The target is the putative Se/S carrier protein-like domain-containing protein from Ruminococcus.

Target sequence: MTTTIAMPSLTHAMKGQKVLQAAGYHTQVHKTKQGNAQGCGYSLQVQAGAASVLRLLEQSAVPFLSYTEE

Starting minibinder sequence: SLNKYYKVYIMAVLKIKDKKGNVLDEIEEAFSVDVPKSKTLDFIKSILAFAKKNDIEVDFAIEGSPPLKFQSEVYAAVEKEGWKLSEVNVEFMN

Predicted structure:
Amino acid sequence: MTTTIAMPSLTHAMKGQKVLQAAGYHTQVHKTKQGNAQGCGYSLQVQAGAASVLRLLEQSAVPFLSYTEE
Amino acid sequence: SLNKYYKVYIMAVLKIKDKKGNVLDEIEEAFSVDVPKSKTLDFIKSILAFAKKNDIEVDFAIEGSPPLKFQSEVYAAVEKEGWKLSEVNVEFMN
């Protein structure tokens, strides 16, 4: 099960990666070709279900835009 | 205090291509490093030069409230090292 989380910036994507990796999640930052209004997009790809991952990001004050679970 | 440092975030992407230019794979690395403010511009220039030589896409985020003059110097470094500004995303954060 994989959760992909759209991030508002490179900075927030990398802070999110650090938070999730410290909690033991397998996490990568991915650059998407569909950028935001500034022409670039970043996502976190996490090998876990969304509920626990998003709760941890919220508790760590790391903002995100959206997610998809597969 | 860490007020004498910027935190530099780097996203690097290497696309592995066949002879026809089709992308076979991508290697993506995202990392950060604390760099003394006085050395940060030279550090960014070194990364831009290495990335240009090796056809590596790079994006930066610099955290630590960099002033507008420093920001202008970073954009100038992107162009000086042979990149178009549209090819390199640069973010400046508090």

All structures and binding outcomes described here are computed predictions, not measurements.

The first design combines A61H and E63D, and is predicted to bind the target much more weakly than the starting binder. Both positions lie on the binder's third strand, where Ala61 rests against target Leu10 and Glu63 forms a salt bridge with target Lys15. The variant cannot be placed reliably on the target. Histidine may crowd Leu10, or the shorter aspartate may fall short of Lys15, but the two effects cannot be separated.

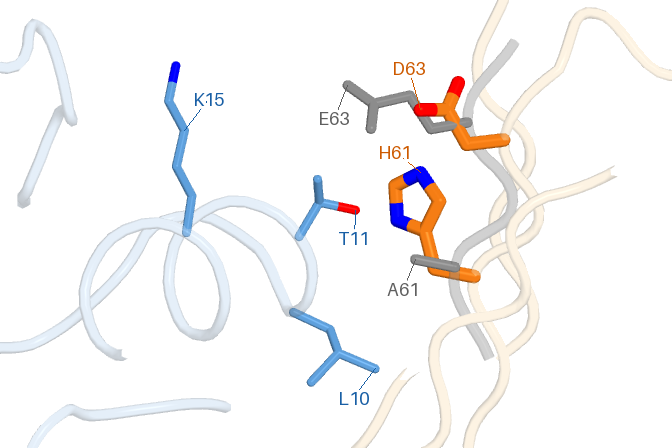
A61H and E63D near target Leu10, Thr11 and Lys15, with old side chains in gray, new ones in orange and target residues in blue. In every panel, a dashed line is a polar contact in that particular model; only those that persist from model to model count as bonds in the text.

When introduced into the starting binder, S32H has essentially no effect on predicted binding. Serine and histidine at this second-strand position both only graze target Met14, so the larger side chain finds nothing new to hold.

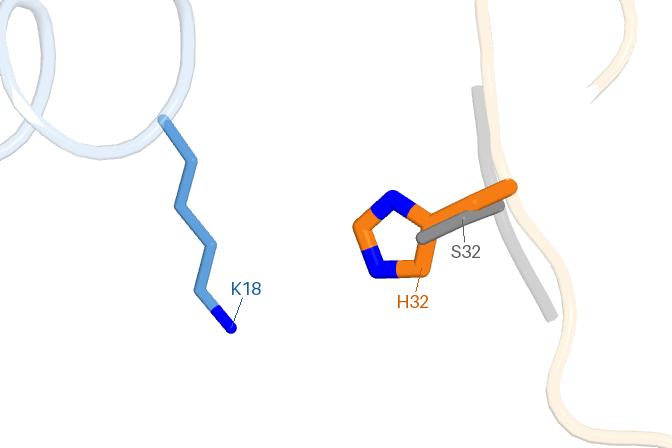
S32H with target Lys18.

Versus the starting binder, the K15L variant is predicted to be about an equally good binder. Neither lysine nor leucine at this first-strand position keeps contact with the target. Elsewhere, binder Val13 now meets target Lys31 and binder Glu57 pairs with target Lys33, without apparent benefit. The starting sequence is retained.

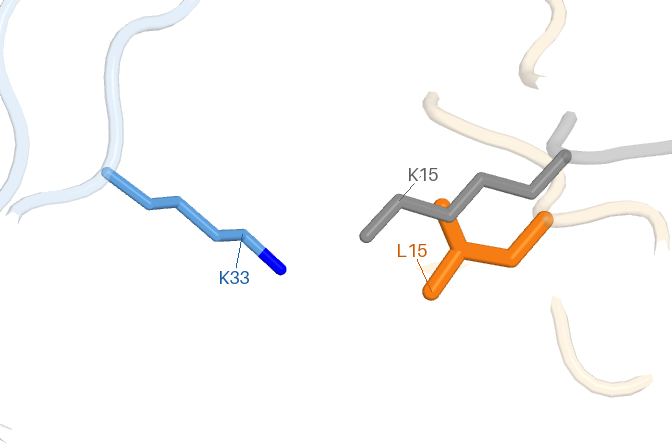
The binder's K15L substitution with target Lys33.

After E29V and A61G together, predicted binding improves. Binder position 29, on the second strand, makes no lasting target contact with either residue. Gly61 gives up the packing of alanine against target Leu10 and only brushes Leu10 and Thr11. Binder Glu57 gains salt bridges to target Lys31 and Lys33, and binder Met93 reaches target Lys15, while binder Met11 loses target Tyr42.

Removing the methyl group may let the sheet settle differently against the target helix, and valine suits a strand, but neither substitution can be credited alone. This becomes the best design so far.

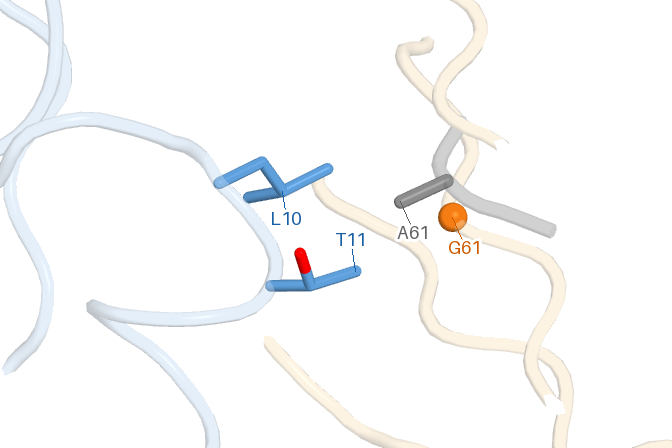
A61G with target Leu10 and Thr11.

The next design adds E26D and N89V and is predicted to bind more weakly, so both are dropped. In the best design so far, Glu26 on the binder's second strand forms a salt bridge with target Lys33, which the shorter aspartate does not maintain. Asn89, in a binder loop, hydrogen-bonds to target Tyr42, whereas the nonpolar valine merely skims that residue. The bridge from binder Glu57 to target Lys31 also disappears. Any of these lost polar contacts could contribute.

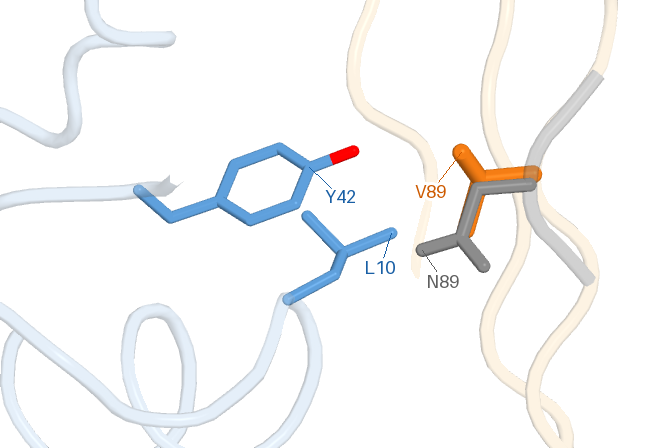
N89V with target Leu10 and Tyr42.

Introducing Y9N improves predicted binding. Tyr9, on the binder's first strand, lies against Thr11, Met14 and Lys15 of the target helix, while the smaller asparagine sits against Leu10 and Met14. Around it, binder Met11 regains target Tyr42, binder Glu63 meets target Thr11, and binder Met93 moves from target Lys15 to His12. The aromatic ring may have been keeping neighboring side chains from their best fit. Y9N joins the best design so far.

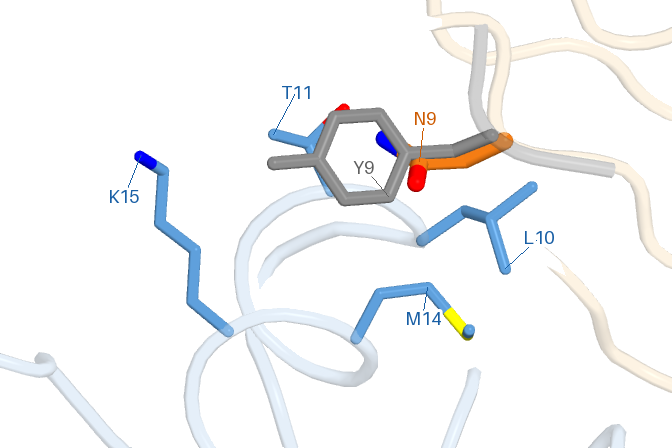
Y9N with target Leu10, Thr11, Met14 and Lys15.

Versus that design, the N9G variant is predicted to be the weaker binder. Glycine loses target Leu10 and keeps only a glancing contact with Met14. Packing also lapses between binder Met11 and target Tyr42, binder Ala30 and target Met14, and binder Glu63 and target Thr11. Taken with the tyrosine result, this suggests that the site needs a modest side chain to fill it. Asn9 stays.

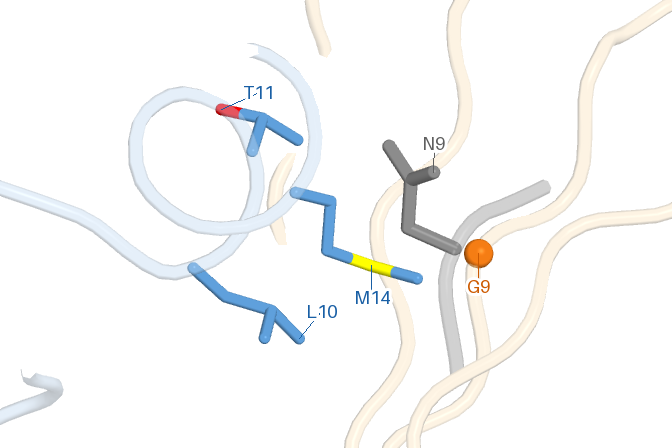
N9G with target Leu10, Thr11 and Met14.

With N9L and E28Y, predicted binding deteriorates sharply. Beforehand, binder Asn9 packs against target Leu10 and Met14. Glu28, on the binder's second strand, rests against target His30 and hydrogen-bonds to it and to the backbone of target Lys31. The variant has no dependable bound arrangement, so its contacts are unknown. Tyrosine may be unable to reproduce those hydrogen bonds, or leucine may fit poorly against the helix. Neither is kept.

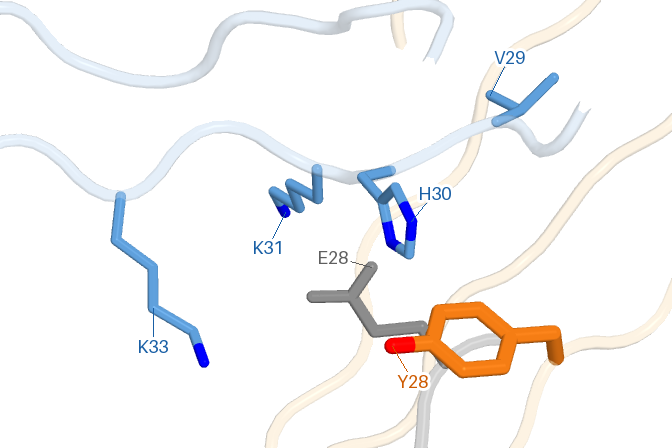
E28Y, with the variant superimposed on the earlier design's pose, beside target Val29, His30, Lys31 and Lys33.

The design carrying L14K and E28Q is predicted to bind the target more strongly. Binder position 14, on the first strand, stays out of the interface as either leucine or lysine. Gln28 preserves the glutamate's contacts with target His30 and the Lys31 backbone, and adds packing against Lys31. Its neutral amide can both donate and accept hydrogen bonds, which may suit this target strand, although a contribution from binder Lys14 cannot be excluded.

The gain comes despite lost salt bridges from binder Glu26 to target Lys33 and from binder Glu57 to target Lys31, suggesting that these are dispensable. Both substitutions enter the best design so far.

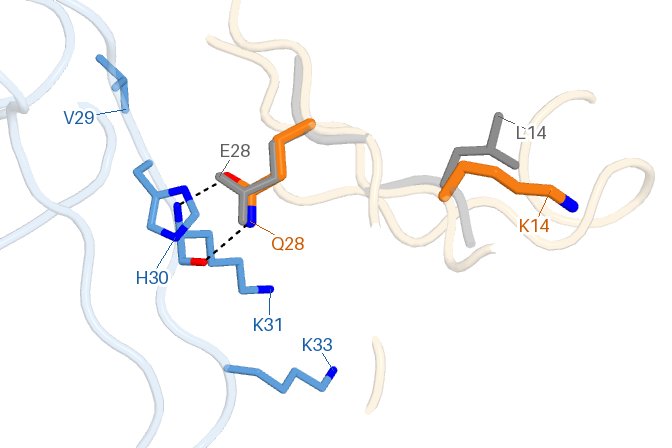
E28Q and L14K with target Val29, His30, Lys31 and Lys33.

When introduced together, V29I and A76K make little difference to predicted binding. Binder position 29 on the second strand and position 76 on the second helix have no persistent target contact before or after. Neither substitution is carried forward.

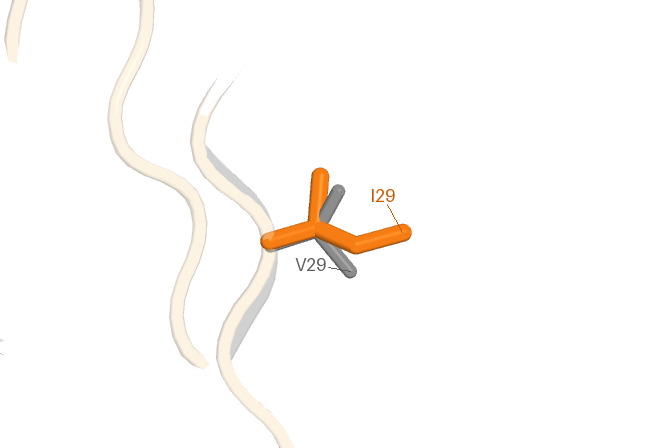
V29I, with no target residue near enough to be shown.

Versus the best design so far, the D59L variant is predicted to be a much weaker binder. Asp59, on the binder's third strand, forms a salt bridge with target Lys31 and a hydrogen bond with target Tyr42. Leucine is similar in size but can only lean against Lys31. Binder Met11 also loses target Tyr42, and binder Glu91 loses its hydrogen bond to the backbone of target Thr11. The carboxylate therefore appears important for securing this part of the interface, and it stays.

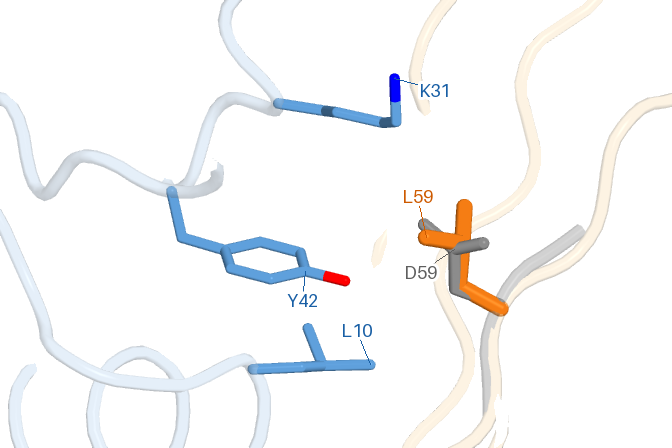
D59L with target Leu10, Lys31 and Tyr42.

After E91I, predicted binding falls steeply. Glu91, on the binder's fourth strand, packs against target Ser9 and Leu10 and hydrogen-bonds to the backbone of Leu10 and Thr11 and to the Thr11 side chain. These residues lie at the start of the target helix, where exposed backbone NH groups typically welcome a carboxylate. Isoleucine cannot cap a helix this way and makes no stable target contact.

A new hydrogen bond from binder Asn9 to target Thr11 does not compensate, nor does the separation of binder Lys7 from the like-charged target Lys18. Glu91 is retained.

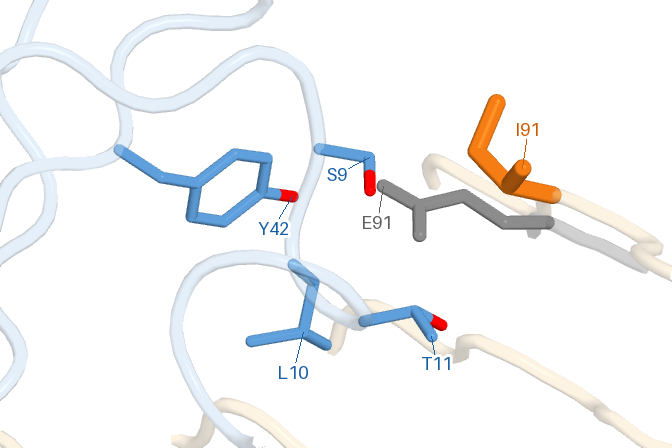
E91I with target Ser9, Leu10, Thr11 and Tyr42.

The A30L design is predicted to bind the target more weakly. Alanine and leucine at this second-strand position both pack against target Met14 and Val29, but the neighbors rearrange. Binder Asn9 loses target Leu10 and binder Met11 loses target His30. Hydrogen bonds appear from binder Asn9 to target Thr11 and from binder Gln28 to the backbone of target Val29, and binder Lys7 moves away from target Lys18. The extra bulk probably disturbs an already snug fit, and Ala30 stays.

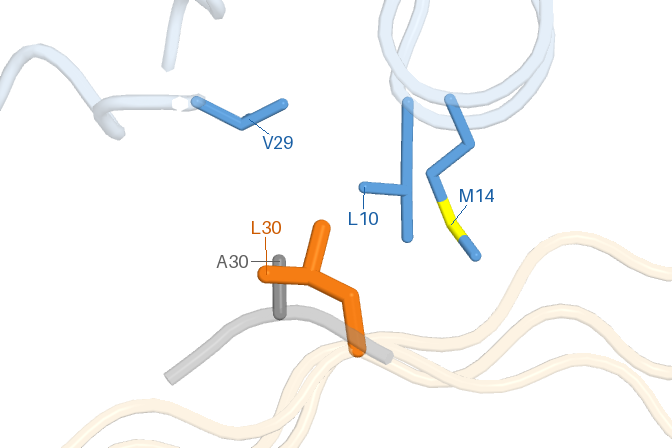
A30L with target Leu10, Met14 and Val29.

Introducing M11F with S32A severely impairs predicted binding. Binder Met11, on the first strand, is surrounded by target Leu10, Val29, His30, Lys31 and Tyr42, and phenylalanine touches the same residues. Binder Ala32, like the serine, only grazes target Met14. The one contact lost is the hydrogen bond from binder Asn89 to target Tyr42, so the contacts hardly explain so large a drop. Because position 32 tolerated histidine, a poor fit of the rigid ring is the likelier cause, though it is not tested alone. Both substitutions are discarded.

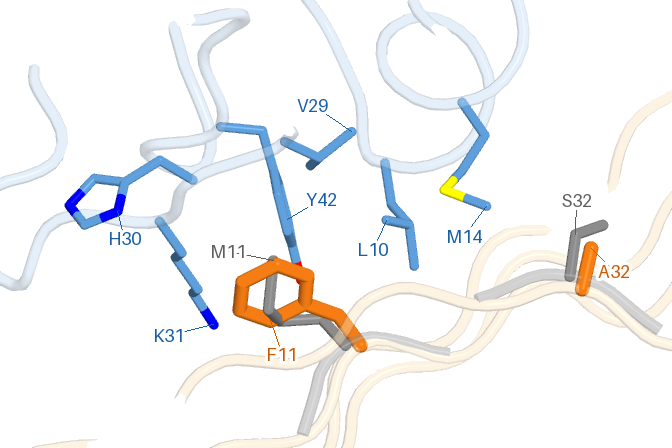
M11F and S32A with target Leu10, Met14, Val29, His30, Lys31 and Tyr42.

Versus the best design so far, the variant with F31K and A76K is expected to bind about equally well. Binder position 31, on the second strand, has only a marginal contact with target Met14 as either residue, and helix position 76 again stays clear of the target. Neither substitution is adopted.

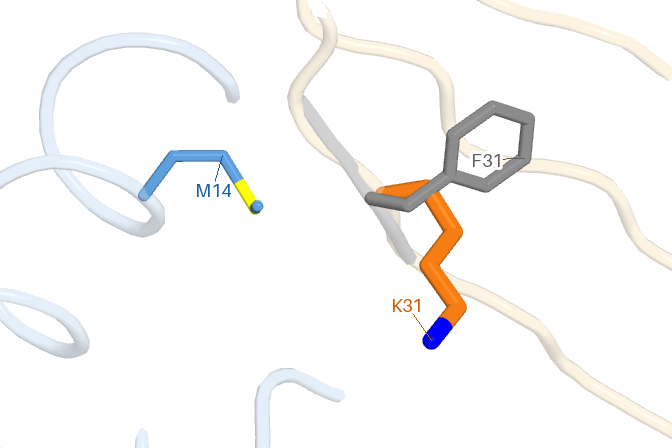
F31K with target Met14.

After K19E, predicted binding remains comparable. This binder loop position has no sustained target contact with either charge, which probably explains why the reversal matters little. Lys19 is kept.

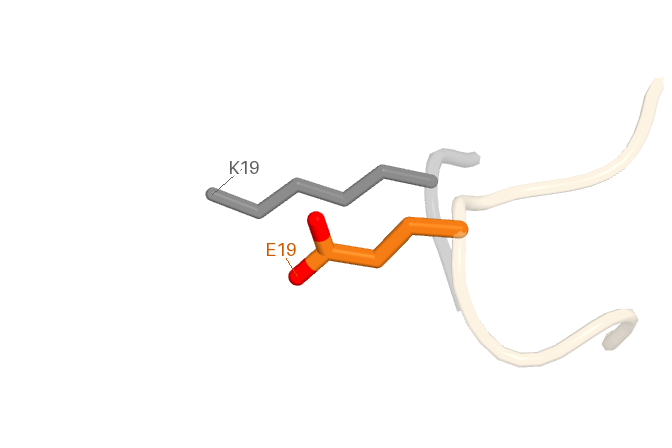
K19E, with no target residue close enough to appear.

The best design overall carries Y9N, L14K, E28Q, E29V and A61G. It is predicted to bind far better than the starting binder, and its interface is modelled with confidence.

Final sequence: SLNKYYKVNIMAVKKIKDKKGNVLDEIQVAFSVDVPKSKTLDFIKSILAFAKKNDIEVDFGIEGSPPLKFQSEVYAAVEKEGWKLSEVNVEFMN

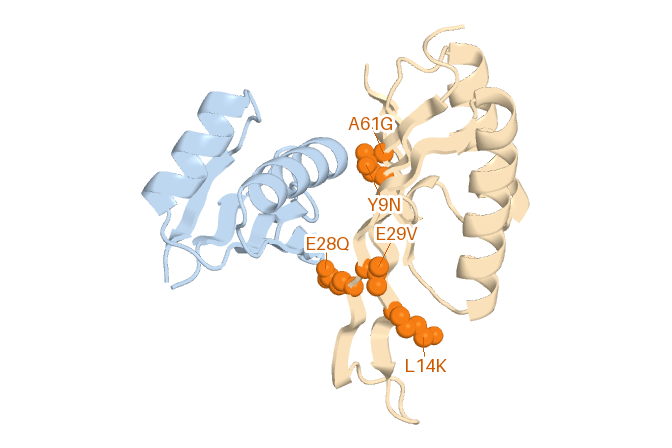
The final complex, with the target in pale blue, the binder in pale orange and side chains that differ from the start as orange spheres.

For this target, the predictions favor a binder sheet with closely fitted packing and well-placed carboxylates. Binder Glu91 caps the target helix at Leu10 and Thr11, and binder Asp59 engages target Lys31 and Tyr42. A hydrophobic replacement at either is very costly. Between the target's helix and strands, the favored binder residues are a flexible methionine at 11, a small alanine at 30 and a compact asparagine at 9, which does better than tyrosine or glycine.

With less certainty, since these positions change only in pairs, the predictions favor binder Gln28 against target His30 and Lys31, binder Gly61 near target Leu10, binder Glu63 opposite target Lys15 and binder Asn89 beside target Tyr42. They argue against leucine at binder position 30, and more tentatively against bulky rings at 11, 28 and 61. The substitutions tried at binder positions 15, 19, 31 and 76, which have little or no target contact, offer no predicted gain.